Scientist: What is the starting design, and how does it sit on its target?

Colleague: It is a nanobody against a DUF2769 domain-containing protein from the Parcubacteria group. All structures and binding outcomes here are computed, not measured.

Scientist: The target sequence is: MKPIDSQENLIKCICGRCPLYTDCNRGKKEGLFCARQKSVCPLDNTKMCICGACPVYDENKLAGGYFCIKEISEQ

The nanobody, numbered sequentially rather than by an antibody scheme, starts as: QLQLVESGGGLVQAGGSLRLSCTASGSAGAMGWFRQGPGKEREFVAVIWSRGGRTYYVDSVKGRFTISRDNAKNTLYLQMNSLKSEDTAVYYCAFLIITPGEIDTYWGKGTRVTVSS

Predicted structure:
Amino acid sequence: MKPIDSQENLIKCICGRCPLYTDCNRGKKEGLFCARQKSVCPLDNTKMCICGACPVYDENKLAGGYFCIKEISEQ
Amino acid sequence: QLQLVESGGGLVQAGGSLRLSCTASGSAGAMGWFRQGPGKEREFVAVIWSRGGRTYYVDSVKGRFTISRDNAKNTLYLQMNSLKSEDTAVYYCAFLIITPGEIDTYWGKGTRVTVSS
């Protein structure tokens, strides 16, 4: 189930620490990709995803990963 | 520094199986396999996160490859079944260390897998 786009989940989110997260994402104030939408920035998919280490991921019993590149519904 | 040692690569016929191993000298928050085929960029294959043992695979290997770990041996595995010629690549293991304020990825030297028809 897709997480709620809430302040609580934004606080728990670790997307900003992910190896894939860049200054492009930061400048556009992107984050919480599992609750929102994939990034509009060019992201390096040769980097390892940390979605499975995220509290939001765990609390919402998500499956899949790389939500910044691929919509949660596409997985 | 974390040291990663891959093994298990080799030559195998299409439809065959191989098991790759990667042993580390430390622990990690996430561990995974990437591969680089001839003339291609490195691509993601599979990841296992230490939290809850959750896994994720690239679509092209789902149902054929299985990632796993042995915590006692600090060893990451990739069981590759029903191998296809497009699986030919150098396979790299990667360990991601998550600390407060910093996340680092360490890469192995790679192990070559060649799938012949």

Colleague: Binder F34, V47 and L96 gather around target M48, and binder W49 hydrogen-bonds to the backbone of target C49. Binder F44 and Y56 meet target Y66, while binder T99 and I103 reach target R17.

Scientist: Binder Y56 rests against target G64, G65 and Y66. With Y56->F, would you predict a stronger or weaker binder?

Colleague: Weaker. No reliable pose emerges. Phenylalanine lacks only the hydroxyl, so that group probably matters.

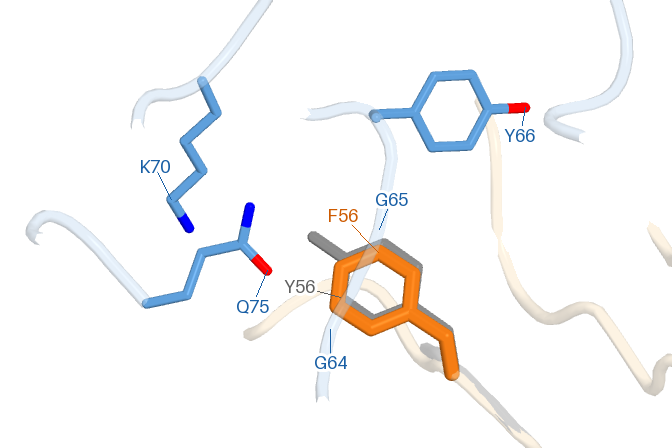
Y56->F near target G64, G65 and Y66, with the old side chain gray, the new one orange and target residues blue. In every panel, a dashed line is a polar contact in that particular model; a bond that most other predictions lack is treated as absent in the text.

Scientist: Binder G101 grazes target R17, and binder I103 lies against target R17 and P19. How would G101->V/I103->T change engagement?

Colleague: It strengthens predicted engagement, making this variant the parent for subsequent swaps. V101 still only grazes target R17, but T103 hydrogen-bonds to its backbone, and binder I98 gains contact with target I50. The new bond may help, though the swaps are not separated here.

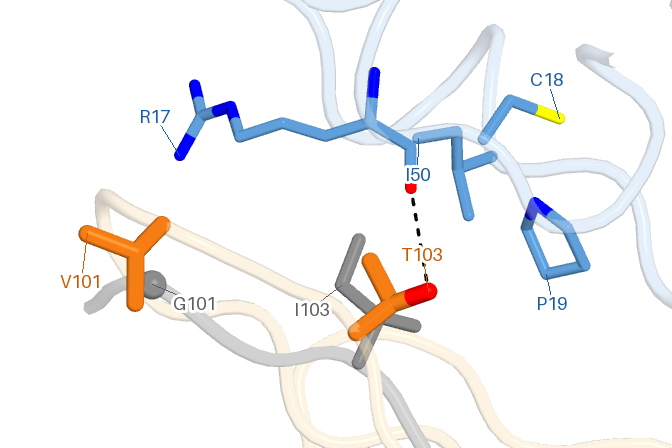
G101->V/I103->T near target R17, P19 and I50.

Scientist: Binder A30 touches target M48. In which direction does A30->L push binding?

Colleague: Downward, in the prediction. Leucine meets target I50 and A53 instead, suggesting that it cannot fit where alanine sits.

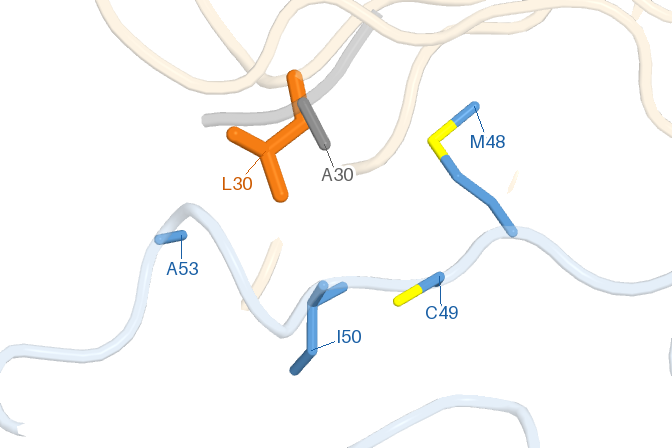
A30->L near target M48, I50 and A53.

Scientist: Binder W49 contacts target C49, I50 and G52, and binder T103 bonds to target R17. Is the interaction likely to be reinforced by W49->Y/T103->V?

Colleague: No, it is predicted to be undermined. Tyrosine keeps the bond to the target C49 backbone, while valine touches target R17 and P19 without threonine's bond. Binder A30, R51 and L96 lose contacts, although binder Y56 and P100 gain hydrogen bonds. Either swap could be responsible.

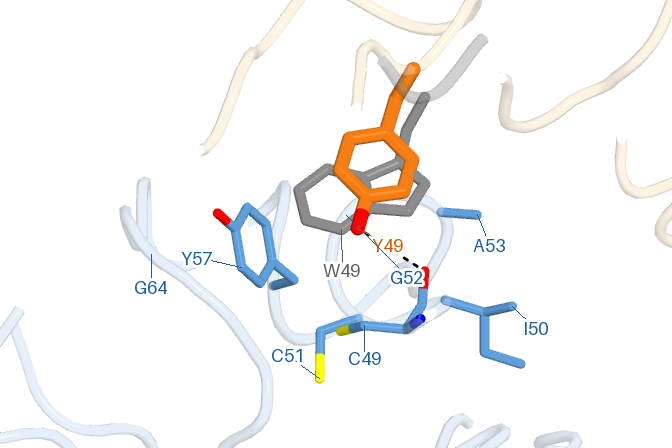
W49->Y near target C49, I50, G52 and A53.

Scientist: Binder R51 lies along target A53 and P55 and forms a salt bridge with target D58. Would R51->G make a stronger or weaker binder?

Colleague: Neither; predicted binding is comparable, and the parent stays. Glycine hardly reaches target D58, so the bridge seems dispensable.

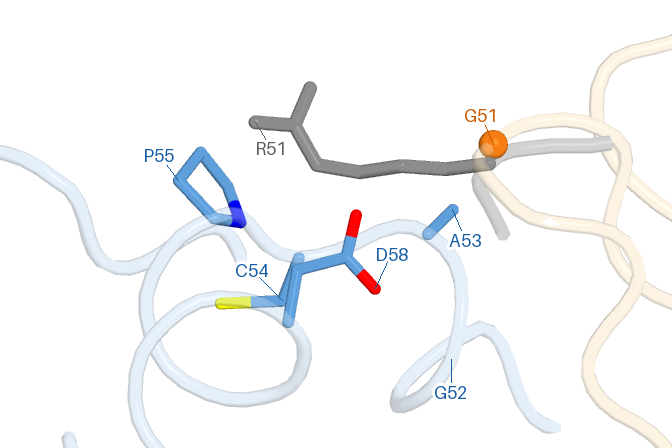
R51->G near target A53, P55 and D58.

Scientist: How would Y56->T, replacing the ring against target G64 through Y66, change engagement?

Colleague: It greatly weakens modelled engagement, leaving no dependable pose. A short, branched side chain probably cannot cover the flat glycine stretch as a ring does.

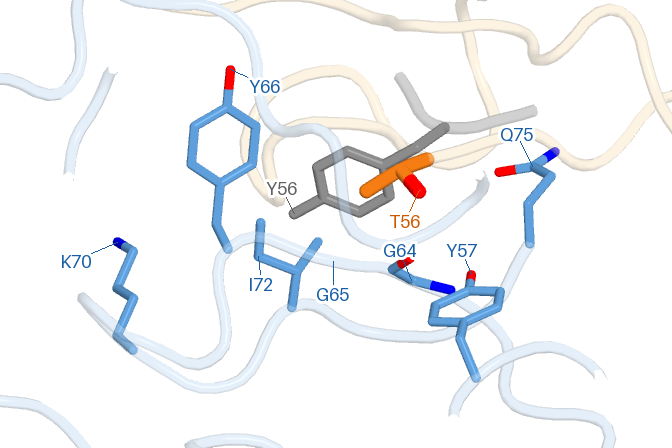
Y56->T near target G64, G65 and Y66.

Scientist: Binder G32 just brushes target M48. Which way does G32->R push binding?

Colleague: Sharply downward, by prediction. The pose is uncertain, but a long, charged side chain plausibly crowds the greasy site holding target M48.

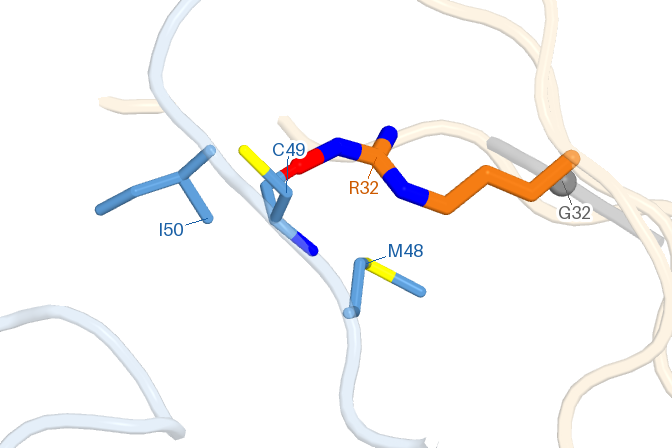
G32->R near target M48, C49 and I50.

Scientist: Binder R51 pairs with target D58, and binder T103 bonds to target R17. Is R51->G/T103->V likely to reinforce the interaction?

Colleague: No, it is expected to undermine it. G51 has no lasting contact, and V103 lies against target R17 and P19 without the bond. Since R51->G alone is neutral, the likely cost is replacing threonine's hydroxyl with a methyl.

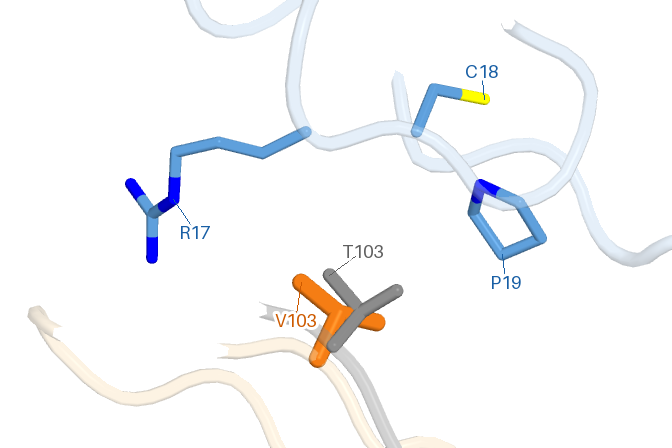
T103->V near target R17, C18 and P19.

Scientist: R51->K keeps the positive charge that pairs with target D58. Would you call that binder stronger or weaker?

Colleague: Neither, as modelled, so it is not kept. Lysine only skims target G52, and binder R54 loses its bond to the target L62 backbone. Again the salt bridge looks optional.

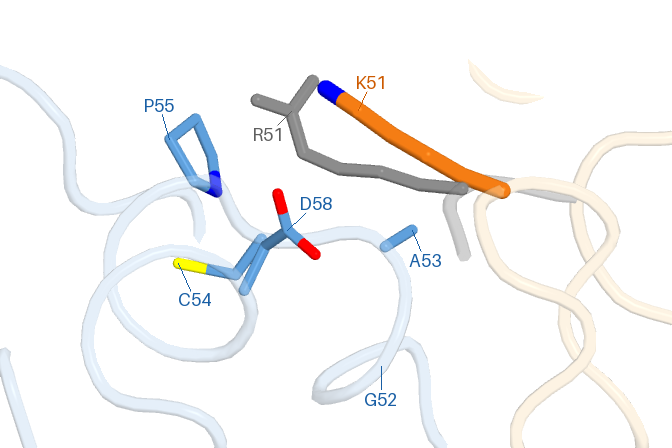
R51->K near target G52, A53 and D58.

Scientist: Binder Y56 covers target G64 through Y66, while binder V101 grazes target R17. How would Y56->D/V101->D change engagement?

Colleague: It weakens predicted engagement severely, with no trustworthy pose. Losing the ring would fit the other results at 56, but either added negative charge could contribute.

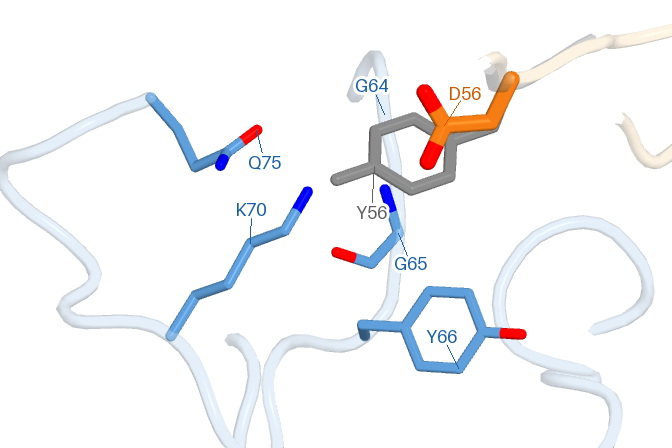
Y56->D near target G64, G65, Y66 and K70.

Scientist: In which direction does Y56->Q alone, on that same glycine stretch, push binding?

Colleague: Far downward, as computed, and again without a settled pose. Glutamine can form hydrogen bonds, so polarity without the ring appears insufficient.

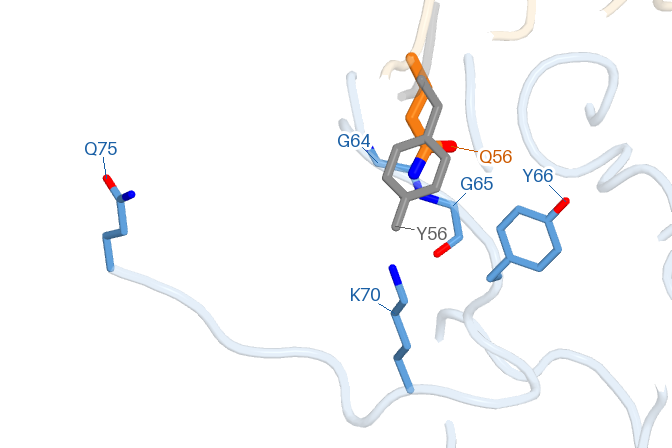
Y56->Q near target G64, G65 and Y66.

Scientist: Binder G29 makes only glancing contact with target A53. Is the interaction likely to be reinforced by G29->D?

Colleague: Yes, greatly reinforced in the prediction, and this becomes the parent. Aspartate also scarcely touches target A53, so the contacts do not explain the gain.

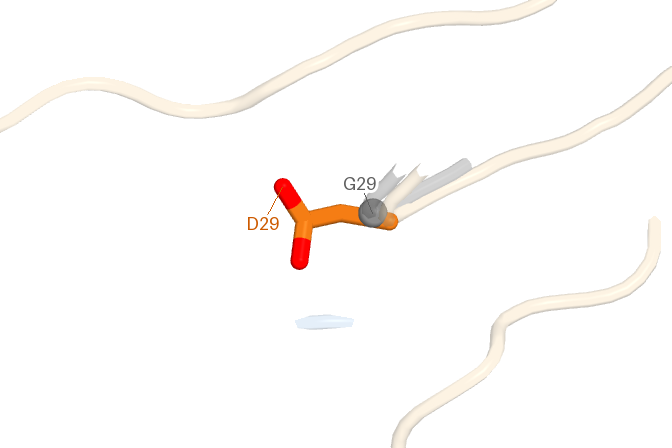
G29->D, with no target residue close enough to be drawn.

Scientist: Binder L96 sits against target P19, M48 and I50. Would L96->V give a stronger or weaker binder?

Colleague: Neither; it is predicted to be comparable, and leucine stays. Valine retains target M48 and I50, suggesting that reaching P19 from here adds little.

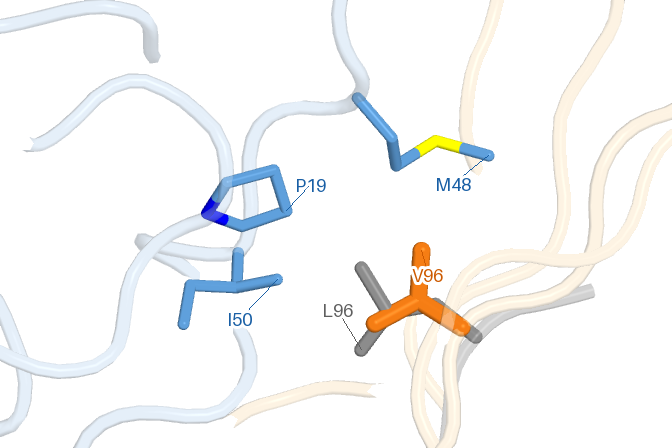
L96->V near target P19, M48 and I50.

Scientist: Binder E102 lightly brushes target R17. How would E102->Y change engagement?

Colleague: It leaves computed engagement about the same and is not carried forward. Tyrosine is equally peripheral, and binder T103 loses contact with target P19. The negative charge seems unnecessary.

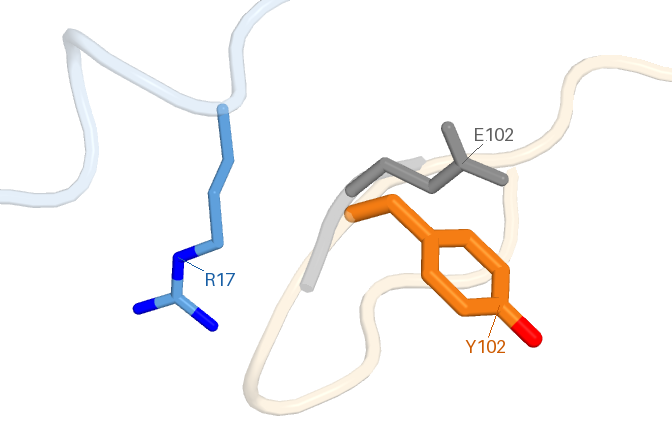
E102->Y near target R17.

Scientist: Which way does L96->A push binding, given leucine's contacts with target P19, M48 and I50?

Colleague: Upward, by prediction, making this the parent. Alanine hardly meets target M48, but binder I98 now touches target R17, and binder T103 adds a backbone-to-backbone hydrogen bond with it. Removing more bulk than valine does may let this binder loop settle closer.

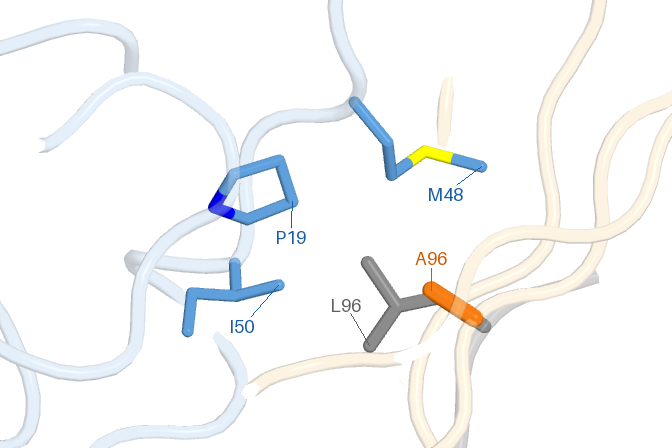
L96->A near target P19, M48 and I50.

Scientist: Binder A96 now only grazes target M48. Is A96->W likely to reinforce the interaction?

Colleague: No, it is predicted to be badly undermined. Tryptophan contacts target M48 and I50, but binder A30 loses target M48, and binder R42 loses its bond to the target T46 backbone. The large ring probably wedges the surfaces apart.

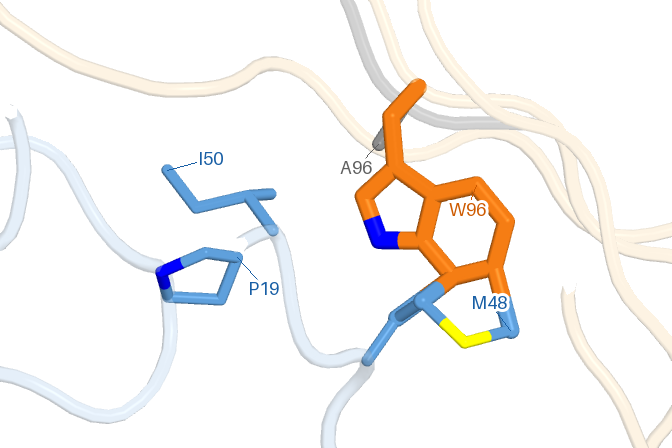
A96->W near target P19, M48 and I50.

Scientist: Binder W49 spans target C49, I50, G52 and A53, and binder R51 reaches target A53, P55 and D58. With W49->Y/R51->N, is the binder stronger or weaker?

Colleague: Weaker, as modelled. Tyrosine keeps the backbone bond but loses its packing against target C49, and asparagine just skims target G52. Binder R54 trades its bond to target L62 for a salt bridge with target D58, while binder A30 and I98 lose contacts. Position 51 tolerates other swaps, so I suspect W49->Y, but no variant isolates it.

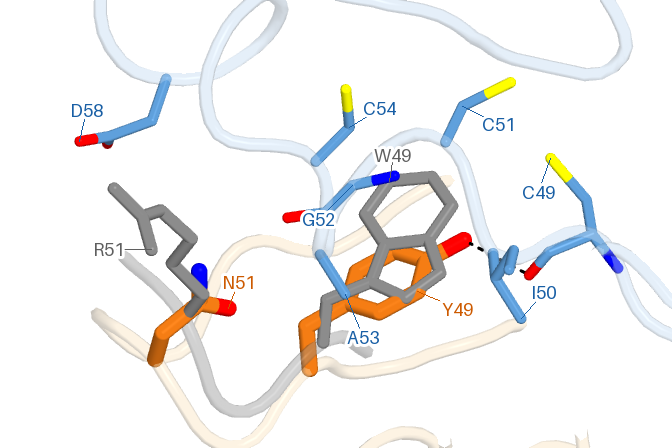
W49->Y/R51->N near target C49, G52, A53 and D58.

Scientist: Which design comes out best overall?

Colleague: The one carrying G29->D/L96->A/G101->V/I103->T, predicted to bind far better than the start, with a confidently modelled interface.

Its sequence is: QLQLVESGGGLVQAGGSLRLSCTASGSADAMGWFRQGPGKEREFVAVIWSRGGRTYYVDSVKGRFTISRDNAKNTLYLQMNSLKSEDTAVYYCAFAIITPVETDTYWGKGTRVTVSS

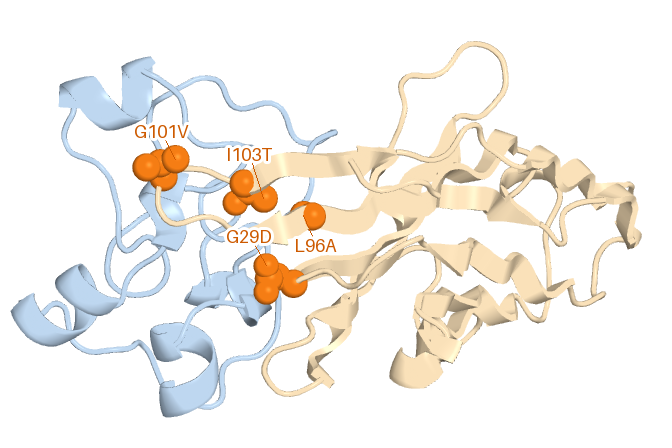
The final complex, with the target pale blue, the binder pale orange and side chains that differ from the start as orange spheres.

Scientist: What does this target want from a binder?

Colleague: The predictions favor tyrosine at binder 56, with both ring and hydroxyl, over target G64 through Y66, and probably tryptophan at binder 49 against target C49. They favor hydrogen bonds to target R17 from binder T99 and T103, with threonine's hydroxyl apparently useful at 103. Aspartate is preferred at binder 29 for reasons unclear, while 51 and 102 tolerate the single swaps tried.

Around target M48, they favor binder F34 accompanied by small residues: A30, G32 and A96. Avoid adding bulk there, because a side chain that touches more of the target can cost its neighbors their contacts.